Side-chain replacements in a nanobody against a Piscinibacter cupredoxin domain

The target is a cupredoxin domain-containing protein from an unclassified Piscinibacter.

Target sequence: METRTMMTTARHWVAALMALHTLPAQAGDHVVPQKGNAFAVKRLEIRVGDTVRFLNLDPVPHNAFSLSPGNPFDTKILTKGESRDISFDNPGIVDIECAIHPGMQMSIEVRR

Starting nanobody, numbered sequentially like the target: EVQLVESGGGLVQAGGSLRLSCVASGITIRDHYMAWYRQPPGNERDWVATIYGTLTLYADSVKGRFTVSRDNAKNTLYLQMNSLEPEDTATYYCWDAQSKIWGQGTLVTVSS

Backbone model:
């Protein structure tokens, strides 16, 4: 009777799921999901040269854009499951919004 | 100074049509995320439609009945509203995501 193997496999599977949930992106990479007409992260601290991936998990379209002088950008429209990587090359506070949904906003602090 | 001025609201019978206009000054709407919102009496402002370039997006409640468009030469945003229902009764607002300016609104009343 070899029930031990099934339990061992289940434990490894659960540990892998938790590790995936808590693992950071590789050095310099960050992921910000968009869900519930909100950025899932309201405030994020990164380093100069880091990349942030904006990922739309909603069925409705979003973008992420910044008019902040040191780091202006616009992902353009992201439909469900689409993402865009943005690099942050200048230190400072970056205010980021969705152009479709007023009040959908976050900030990124870019440190040296 | 950025200014958005809506017009074309009024009283209309259920099943009828109206076309709203939003004349912009102080910006060139060609490159902006422009939107229509509506505020039913006693309720919050609800998103209706967004236009950016050739892209148009609609709330589910208005799909197939409303059409957002623009005339870049006149710097004017439009909302064509067909098959109007009493639930469409609201003050309709034009919004520019980049300047964060709202128009003052135009009232639409749909009677039975």
């Amino acid at each position: 009777m070899e029930t031990r193997t099934m339990m061992t496999t289940a434990r490894h599977w659960v540990a892998a799921l938790m590790a995936l949930h808590t693992l950071p992106a590789q050095a310099g990479d960050h992921v910000v999901p968009q869900k519930g007409n909100a950025f899932a992260v309201k405030r994020l601290e990164i380093r100069v040269g880091d990349t942030v991936r904006f990922l739309n998990l909603d069925p409705v379209p979003h973008n992420a854009f910044s008019l902040s002088p040191g780091n202006p950008f616009d992902t353009k429209i992201l439909t469900k499951g689409e993402s865009r990587d943005i690099s942050f090359d200048n230190p400072g506070i970056v205010d980021i919004e969705c152009a479709i949904h007023p009040g959908m906003q976050m900030s990124i602090e870019v440190r040296r | 100074e950025v200014q958005l001025v809506e017009s074309g609201g009024g009283l209309v019978q259920a099943g009828g049509s109206l076309r709203l206009s939003c004349v912009a000054s102080g910006i060139t709407i060609r490159d902006h995320y422009m939107a229509w919102y509506r505020q039913p009496p006693g309720n919050e402002r609800d998103w209706v439609a967004t236009i950016y370039g050739t892209l148009t997006l609609y709330a589910d409640s208005v799909k197939g009945r409303f059409t957002v468009s623009r005339d870049n030469a006149k710097n004017t945003l439009y909302l064509q509203m067909n098959s109007l229902e009493p639930e469409d009764t609201a003050t309709y607002y034009c919004w520019d995501a980049q300047s964060k300016i709202w128009g003052q609104g135009t009232l639409v009343t749909v009677s039975s």

Every structure and every judgment of binding here comes from computation, and none has been measured.

The first variant is Tyr33→Arg/Leu57→Tyr. The binder's Tyr33, in CDR1, hydrogen-bonds to target Asn63 and Asp74 and rests against Asp74, Ile77 and Ala99. Its Leu57, in CDR2, touches target Pro61 and Ile100. Is this variant likely to gain or lose affinity?

It is likely to lose a great deal, so the starting design remains the incumbent, the best so far. No reliable complex emerges to show which replacement is responsible.

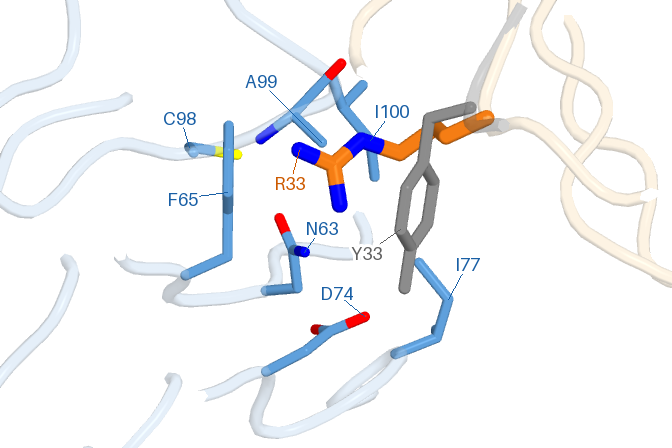
Tyr33→Arg overlaid on the earlier pose near target Asn63 and Asp74, with the old side chain gray, the new one orange and target residues blue. The close-ups each come from a single predicted structure, whose polar contacts are dashed; only those that persist from model to model count as bonds in the text.

Next comes Gln98→Tyr/Lys100→Gln, both in CDR3. Binder Gln98 only grazes target Leu67, while binder Lys100 forms a salt bridge with target Glu97. What is the verdict?

The prediction is beneficial, and this variant becomes the incumbent. Tyr98 lies against target Phe65 and Gln100 hydrogen-bonds to target Glu97, although binder Tyr33 loses contact with target Ile77. The new aromatic packing plausibly outweighs the lost salt bridge, but the two replacements are not tested separately.

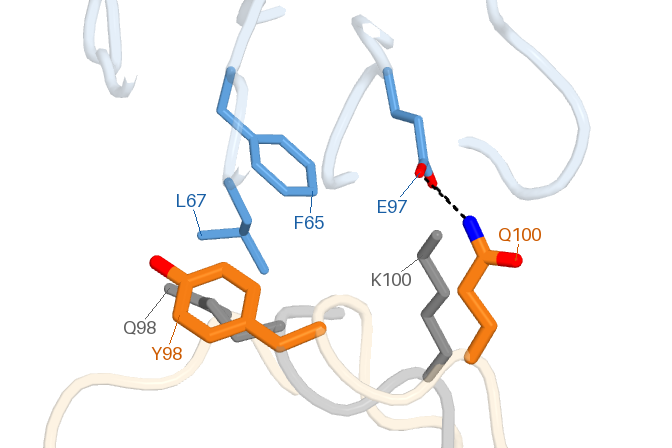
Gln98→Tyr/Lys100→Gln with target Phe65, Leu67 and Glu97.

Binder Tyr33 now hydrogen-bonds to target Asp74 and touches Ala99, and binder Tyr98 meets target Phe65. How does predicted affinity respond to Tyr33→Phe/Tyr98→Glu?

It falls sharply, and the binder has no dependable placement. Phenylalanine lacks the hydrogen-bonding hydroxyl, and glutamate brings a charge to a nonpolar contact, so either could be costly.

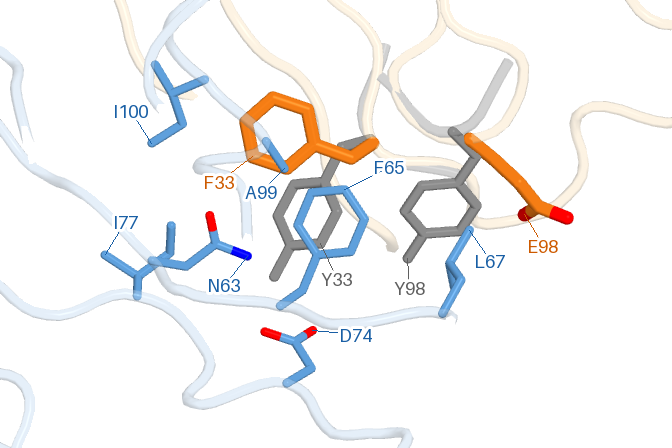
Tyr33→Phe/Tyr98→Glu overlaid on the earlier pose, with target Asn63, Phe65, Leu67 and Asp74.

Consider Tyr52→Ser/Trp95→Phe. In the binder, Tyr52 of CDR2 hydrogen-bonds to target Lys76, and Trp95 of CDR3 covers target Ala99, Ile100 and Pro102. Is this variant worth pursuing?

No, it is predicted to bind far worse. There is no trustworthy structure to inspect, but both side chains shrink and may no longer reach across these target loops.

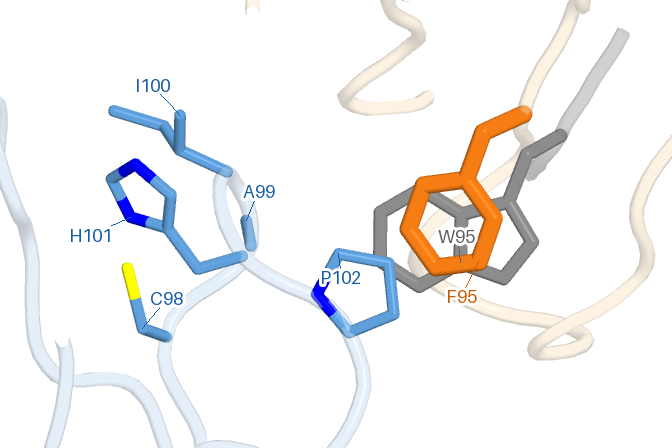
Trp95→Phe beside the target loop from Cys98 to Pro102.

Binder Leu55, in CDR2, leans on target Ile77, and binder Gln100 has its hydrogen bond to target Glu97. Is Leu55→Ser/Gln100→Lys predicted to give the better binder?

Yes, it is predicted better, and both replacements join Tyr98 in the new incumbent. Lys100 restores the salt bridge, Ser55 makes no lasting target contact, and binder Tyr33 gains a hydrogen bond and packing with target Asn63. Having the charge pair together with Tyr98 may explain the gain, though the serine could also contribute.

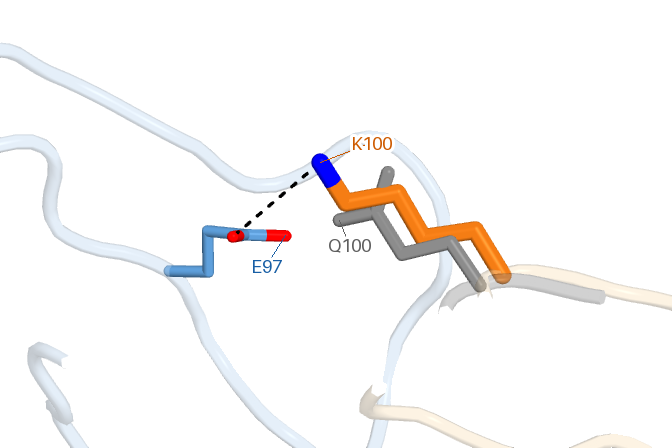
Gln100→Lys opposite target Glu97.

In this incumbent, Tyr33 hydrogen-bonds to target Asn63 and Asp74 and touches Ala99, while Tyr52 now rests on target Ile77. Is Tyr33→Arg/Tyr52→Leu likely to raise or lower affinity?

A large drop is predicted, with no convincing bound arrangement. Two aromatic rings disappear at once, and flexible arginine and shorter leucine may fit their places poorly.

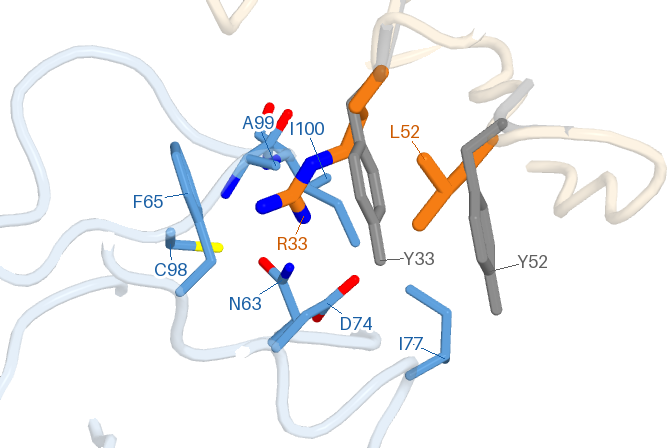
Tyr33→Arg/Tyr52→Leu overlaid on the earlier pose, with target Asn63, Asp74 and Ile77.

Tyr52→Ile/Trp95→Val puts branched aliphatic side chains where the binder's rings meet target Ile77 and target Ala99, Ile100 and Pro102, respectively. How should we judge it?

It is computed to be strongly detrimental. Ile52 still touches target Ile77, but Val95 has no stable contact. Binder Trp47 and Trp102 also let go of target Pro61 and Pro102, respectively. New packing between binder Leu57 and target Ile100, and a hydrogen bond from binder Tyr98 to target Asp74, do not compensate. The pattern suggests that the bulk of Trp95 helps seat the surrounding surface.

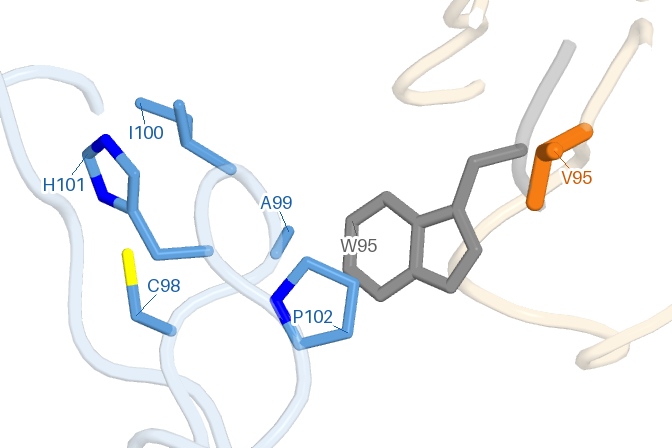
Trp95→Val with target Ala99, Ile100 and Pro102.

Now take Tyr33→Phe/Leu57→Ile. Binder Tyr33 bonds to target Asn63 and Asp74, and binder Leu57 currently sits against target Pro61 and Ile77. What happens to predicted affinity?

It drops steeply, and no credible complex is found. Both replacements are conservative, which suggests that a single hydroxyl or the position of a branch can matter here.

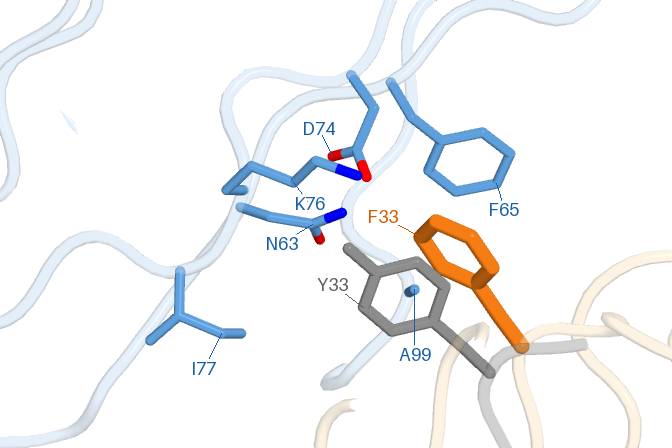
Tyr33→Phe among target Asn63, Phe65, Asp74 and Ala99.

Tyr33→Phe/Lys100→Arg alters two polar contacts of the binder, the hydrogen bonds to target Asn63 and Asp74 and the salt bridge to target Glu97. Is it worth taking forward?

No, its modelled binding is much weaker and its placement uncertain. Arginine keeps the positive charge, making the missing hydroxyl a natural suspect, but its different shape may matter too.

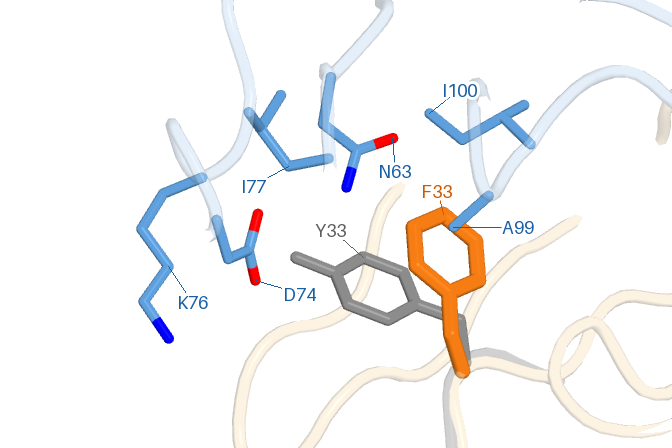
Tyr33→Phe overlaid on the earlier pose, near target Asn63, Asp74 and Ala99.

With Tyr33→Leu/Leu57→Phe, the binder gives up a ring beside target Asn63, Asp74 and Ala99 and acquires one where leucine meets target Pro61 and Ile77. Is this predicted to beat the incumbent?

No, it is predicted to be far worse. The contacts cannot be read reliably, but leucine cannot make the tyrosine's hydrogen bonds, and phenylalanine may not match the space at position 57.

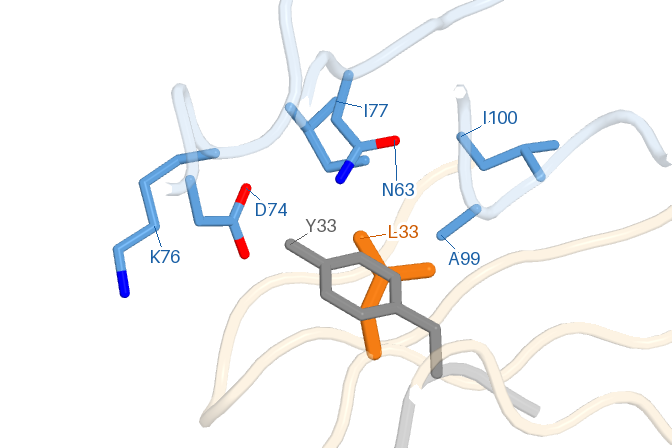
Tyr33→Leu with target Asn63, Asp74 and Ala99.

Binder Thr50, in CDR2, just brushes target Ile100, whereas binder Tyr33 engages target Asn63, Asp74 and Ala99. Should we expect Tyr33→Ile/Thr50→Ala to gain or lose affinity?

The expected loss is large, and the nanobody finds no clear position. Since the threonine contributes little direct contact, losing the tyrosine is the likelier cause, although this pair cannot establish that.

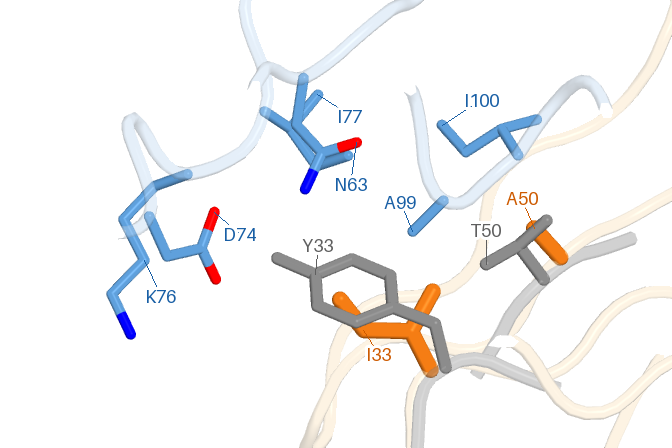
Tyr33→Ile/Thr50→Ala with target Asn63, Asp74 and Ile100.

Tyr33→Glu/Tyr52→His replaces the binder tyrosine that bonds to target Asn63 and Asp74 and the one that touches target Ile77. What is the verdict on this pair?

It is highly detrimental in the prediction, with no well-defined complex. Glutamate would bring a negative charge close to target Asp74, and histidine offers less nonpolar surface to Ile77, so both are plausible liabilities.

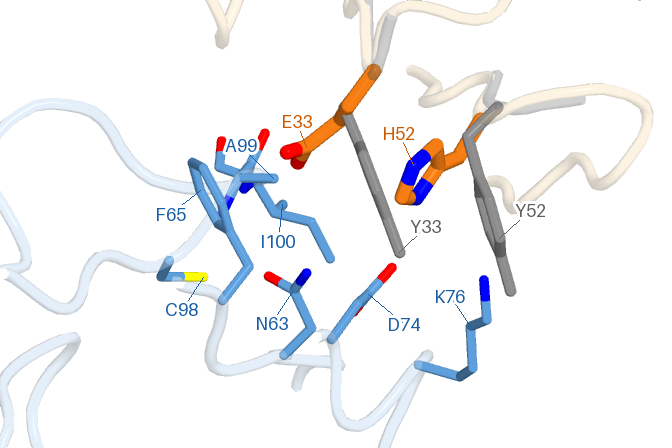
Tyr33→Glu/Tyr52→His overlaid on the earlier pose, with target Asn63, Asp74 and Lys76.

The incumbent's Leu57 contacts target Pro61 and Ile77, and its Tyr98 spans target Phe65 and Leu67. Which way does predicted affinity move with Leu57→Gln/Tyr98→Glu?

It falls a long way, leaving no reliable structure. All four of those target residues are nonpolar, so an amide and a carboxylate would probably shed water there without finding polar partners in return.

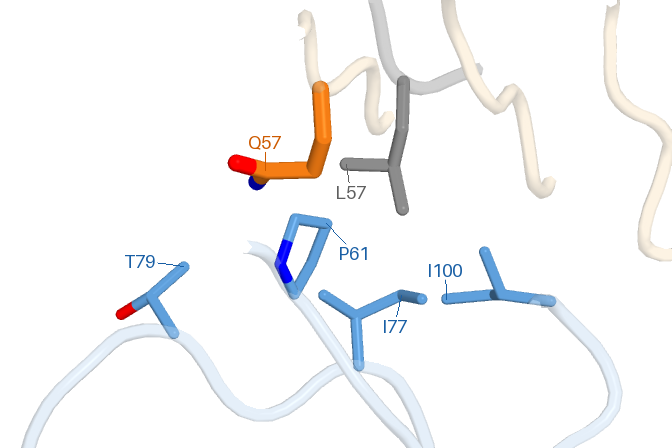
Leu57→Gln with target Pro61, Ile77, Thr79 and Ile100.

Turn to Thr50→Ile/Lys100→Arg. Binder Thr50 scarcely reaches target Ile100, and binder Lys100 pairs with target Glu97. Does this variant merit pursuit?

No, it is expected to bind much more weakly. Ile50 does settle against target Ile100 and Arg100 keeps the salt bridge, yet binder Trp95 loses its packing with target Ala99 and Ile100. One of the larger side chains may nudge that loop away from the tryptophan, so a contact gained locally has to be weighed against those lost nearby.

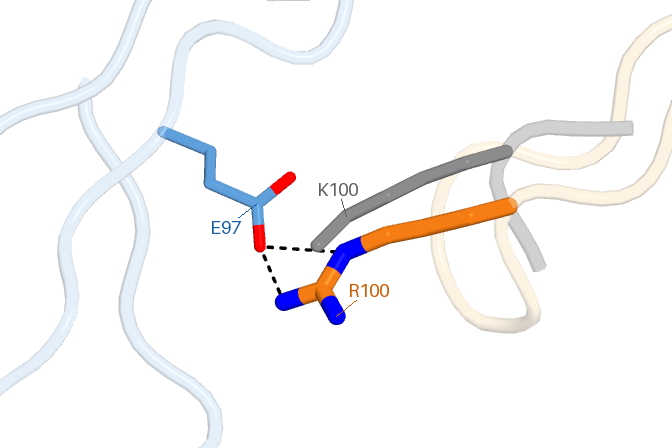
Lys100→Arg opposite target Glu97.

Thr50→Lys/Ala97→Met lengthens two small binder residues, the threonine at the edge of target Ile100 and a CDR3 alanine lying against target Ala99. Is the result predicted to be the better binder?

No, it is predicted far worse, and no bound geometry is dependable. There may be too little room beside this loop for one or both long side chains.

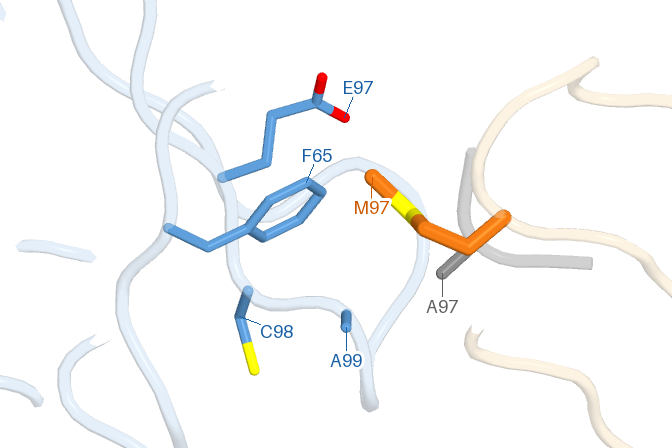
Ala97→Met with target Phe65, Glu97, Cys98 and Ala99.

Tyr33→Ile/Thr50→Glu changes the binder's hydrogen-bond partner for target Asn63 and Asp74, along with its glancing contact with target Ile100. Is affinity likely to grow or shrink?

It is predicted to shrink greatly, without a credible complex. A charge beside target Ile100 may be unwelcome, but Ile33 also fares badly alongside Ala50, so the glutamate is not needed to explain the result.

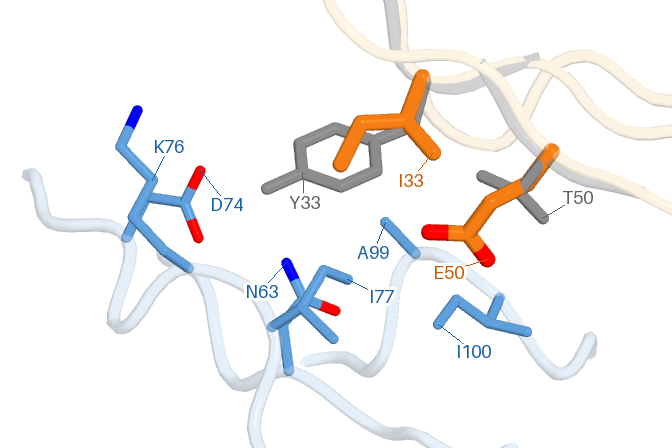
Tyr33→Ile/Thr50→Glu overlaid on the earlier pose, with target Asn63, Asp74 and Ile100.

Binder Leu57 lies on target Pro61 and Ile77, and binder Ala97 on target Ala99. How does Leu57→Val/Ala97→Met fare?

The computed effect is severely detrimental, and the binding mode is unresolved. Valine may fall short of its partners while methionine crowds its own. Both variants containing Met97 do poorly, though each carries a second replacement.

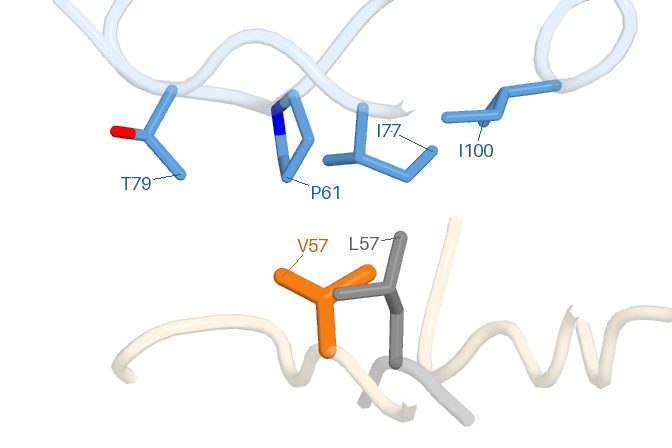
Leu57→Val with target Pro61, Ile77 and Ile100.

In Leu57→Tyr/Trp95→Ile, the binder leucine by target Pro61 and Ile77 grows, while the tryptophan over target Ala99, Ile100 and Pro102 shrinks. What becomes of predicted affinity?

It falls heavily, with no trustworthy contacts to examine. Like phenylalanine and valine, isoleucine probably cannot reproduce the tryptophan's broad face, and Tyr57 may add a mismatch of its own.

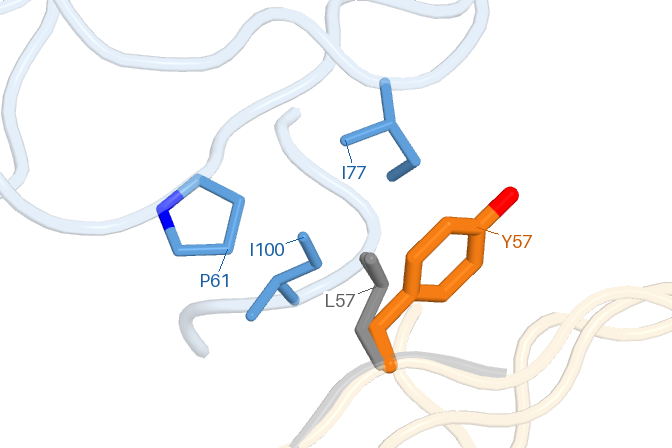
Leu57→Tyr overlaid on the earlier pose, with target Pro61, Ile77 and Ile100.

Binder Tyr33 holds target Asn63, Asp74 and Ala99, and binder Tyr52 touches target Ile77. Is Tyr33→Arg/Tyr52→Phe worth pursuing?

No, it is predicted to bind worse, and the nanobody shifts on the target. Arg33 forms a salt bridge with target Glu97, hydrogen-bonds to the Cys98 backbone and touches Phe65. Phe52 meets target Phe65, Leu67, Asp74 and Ala99. Binder Trp47 gains target Ile77 and binder Thr50 engages target Ala99, but binder Trp47 and Leu57 leave target Pro61, and binder Trp95 leaves target Ala99. The new contacts apparently do not repay the loss of the old ones.

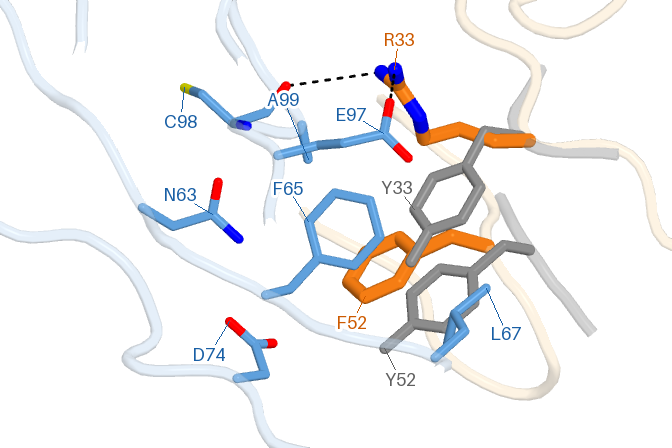
Tyr33→Arg/Tyr52→Phe, with the old binder overlaid on the new pose, near target Phe65, Leu67, Asp74 and Glu97.

The best design overall is therefore the incumbent carrying Leu55→Ser/Gln98→Tyr, with Lys100 restored. It is predicted to bind far better than the starting nanobody, with moderate confidence in the modelled interface.

Final sequence: EVQLVESGGGLVQAGGSLRLSCVASGITIRDHYMAWYRQPPGNERDWVATIYGTSTLYADSVKGRFTVSRDNAKNTLYLQMNSLEPEDTATYYCWDAYSKIWGQGTLVTVSS

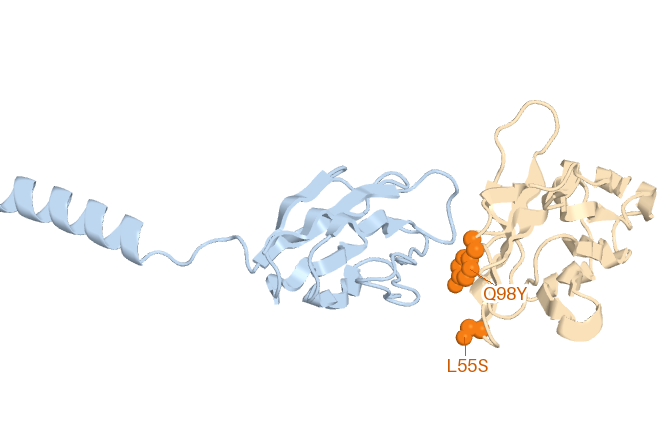
The whole final complex, with the target pale blue, the binder pale orange and the changed side chains, Ser55 and Tyr98, as orange spheres.

What, then, does this target want from a binder? Replacements always come in pairs here, so preferences at single positions are inferences. The predictions favor two polar anchors: tyrosine at binder position 33, offering a ring and a hydroxyl to target Asn63 and Asp74, and lysine at position 100, opposite target Glu97.

Around these, they favor closely fitted nonpolar packing. Binder Trp95 covers target Ala99, Ile100 and Pro102, with a small Ala97 beside it. Binder Tyr98 supplies a ring for target Phe65 and Leu67, binder Tyr52 meets target Ile77, and binder Leu57 spans target Pro61 and Ile77. The framework takes part too, though it is never varied: its Trp47 touches target Pro61 and Ile100, its Tyr37 and Trp102 touch target Pro102, and Tyr37 also hydrogen-bonds to the backbone of target Ile100. Binder position 55 can be small and polar.

The predictions disfavor variants that replace the binder's Tyr33, Tyr52 or Leu57, even conservatively, and those that shrink Trp95, enlarge Thr50 or Ala97, exchange Lys100 for arginine, or set a charge against the target's nonpolar patches.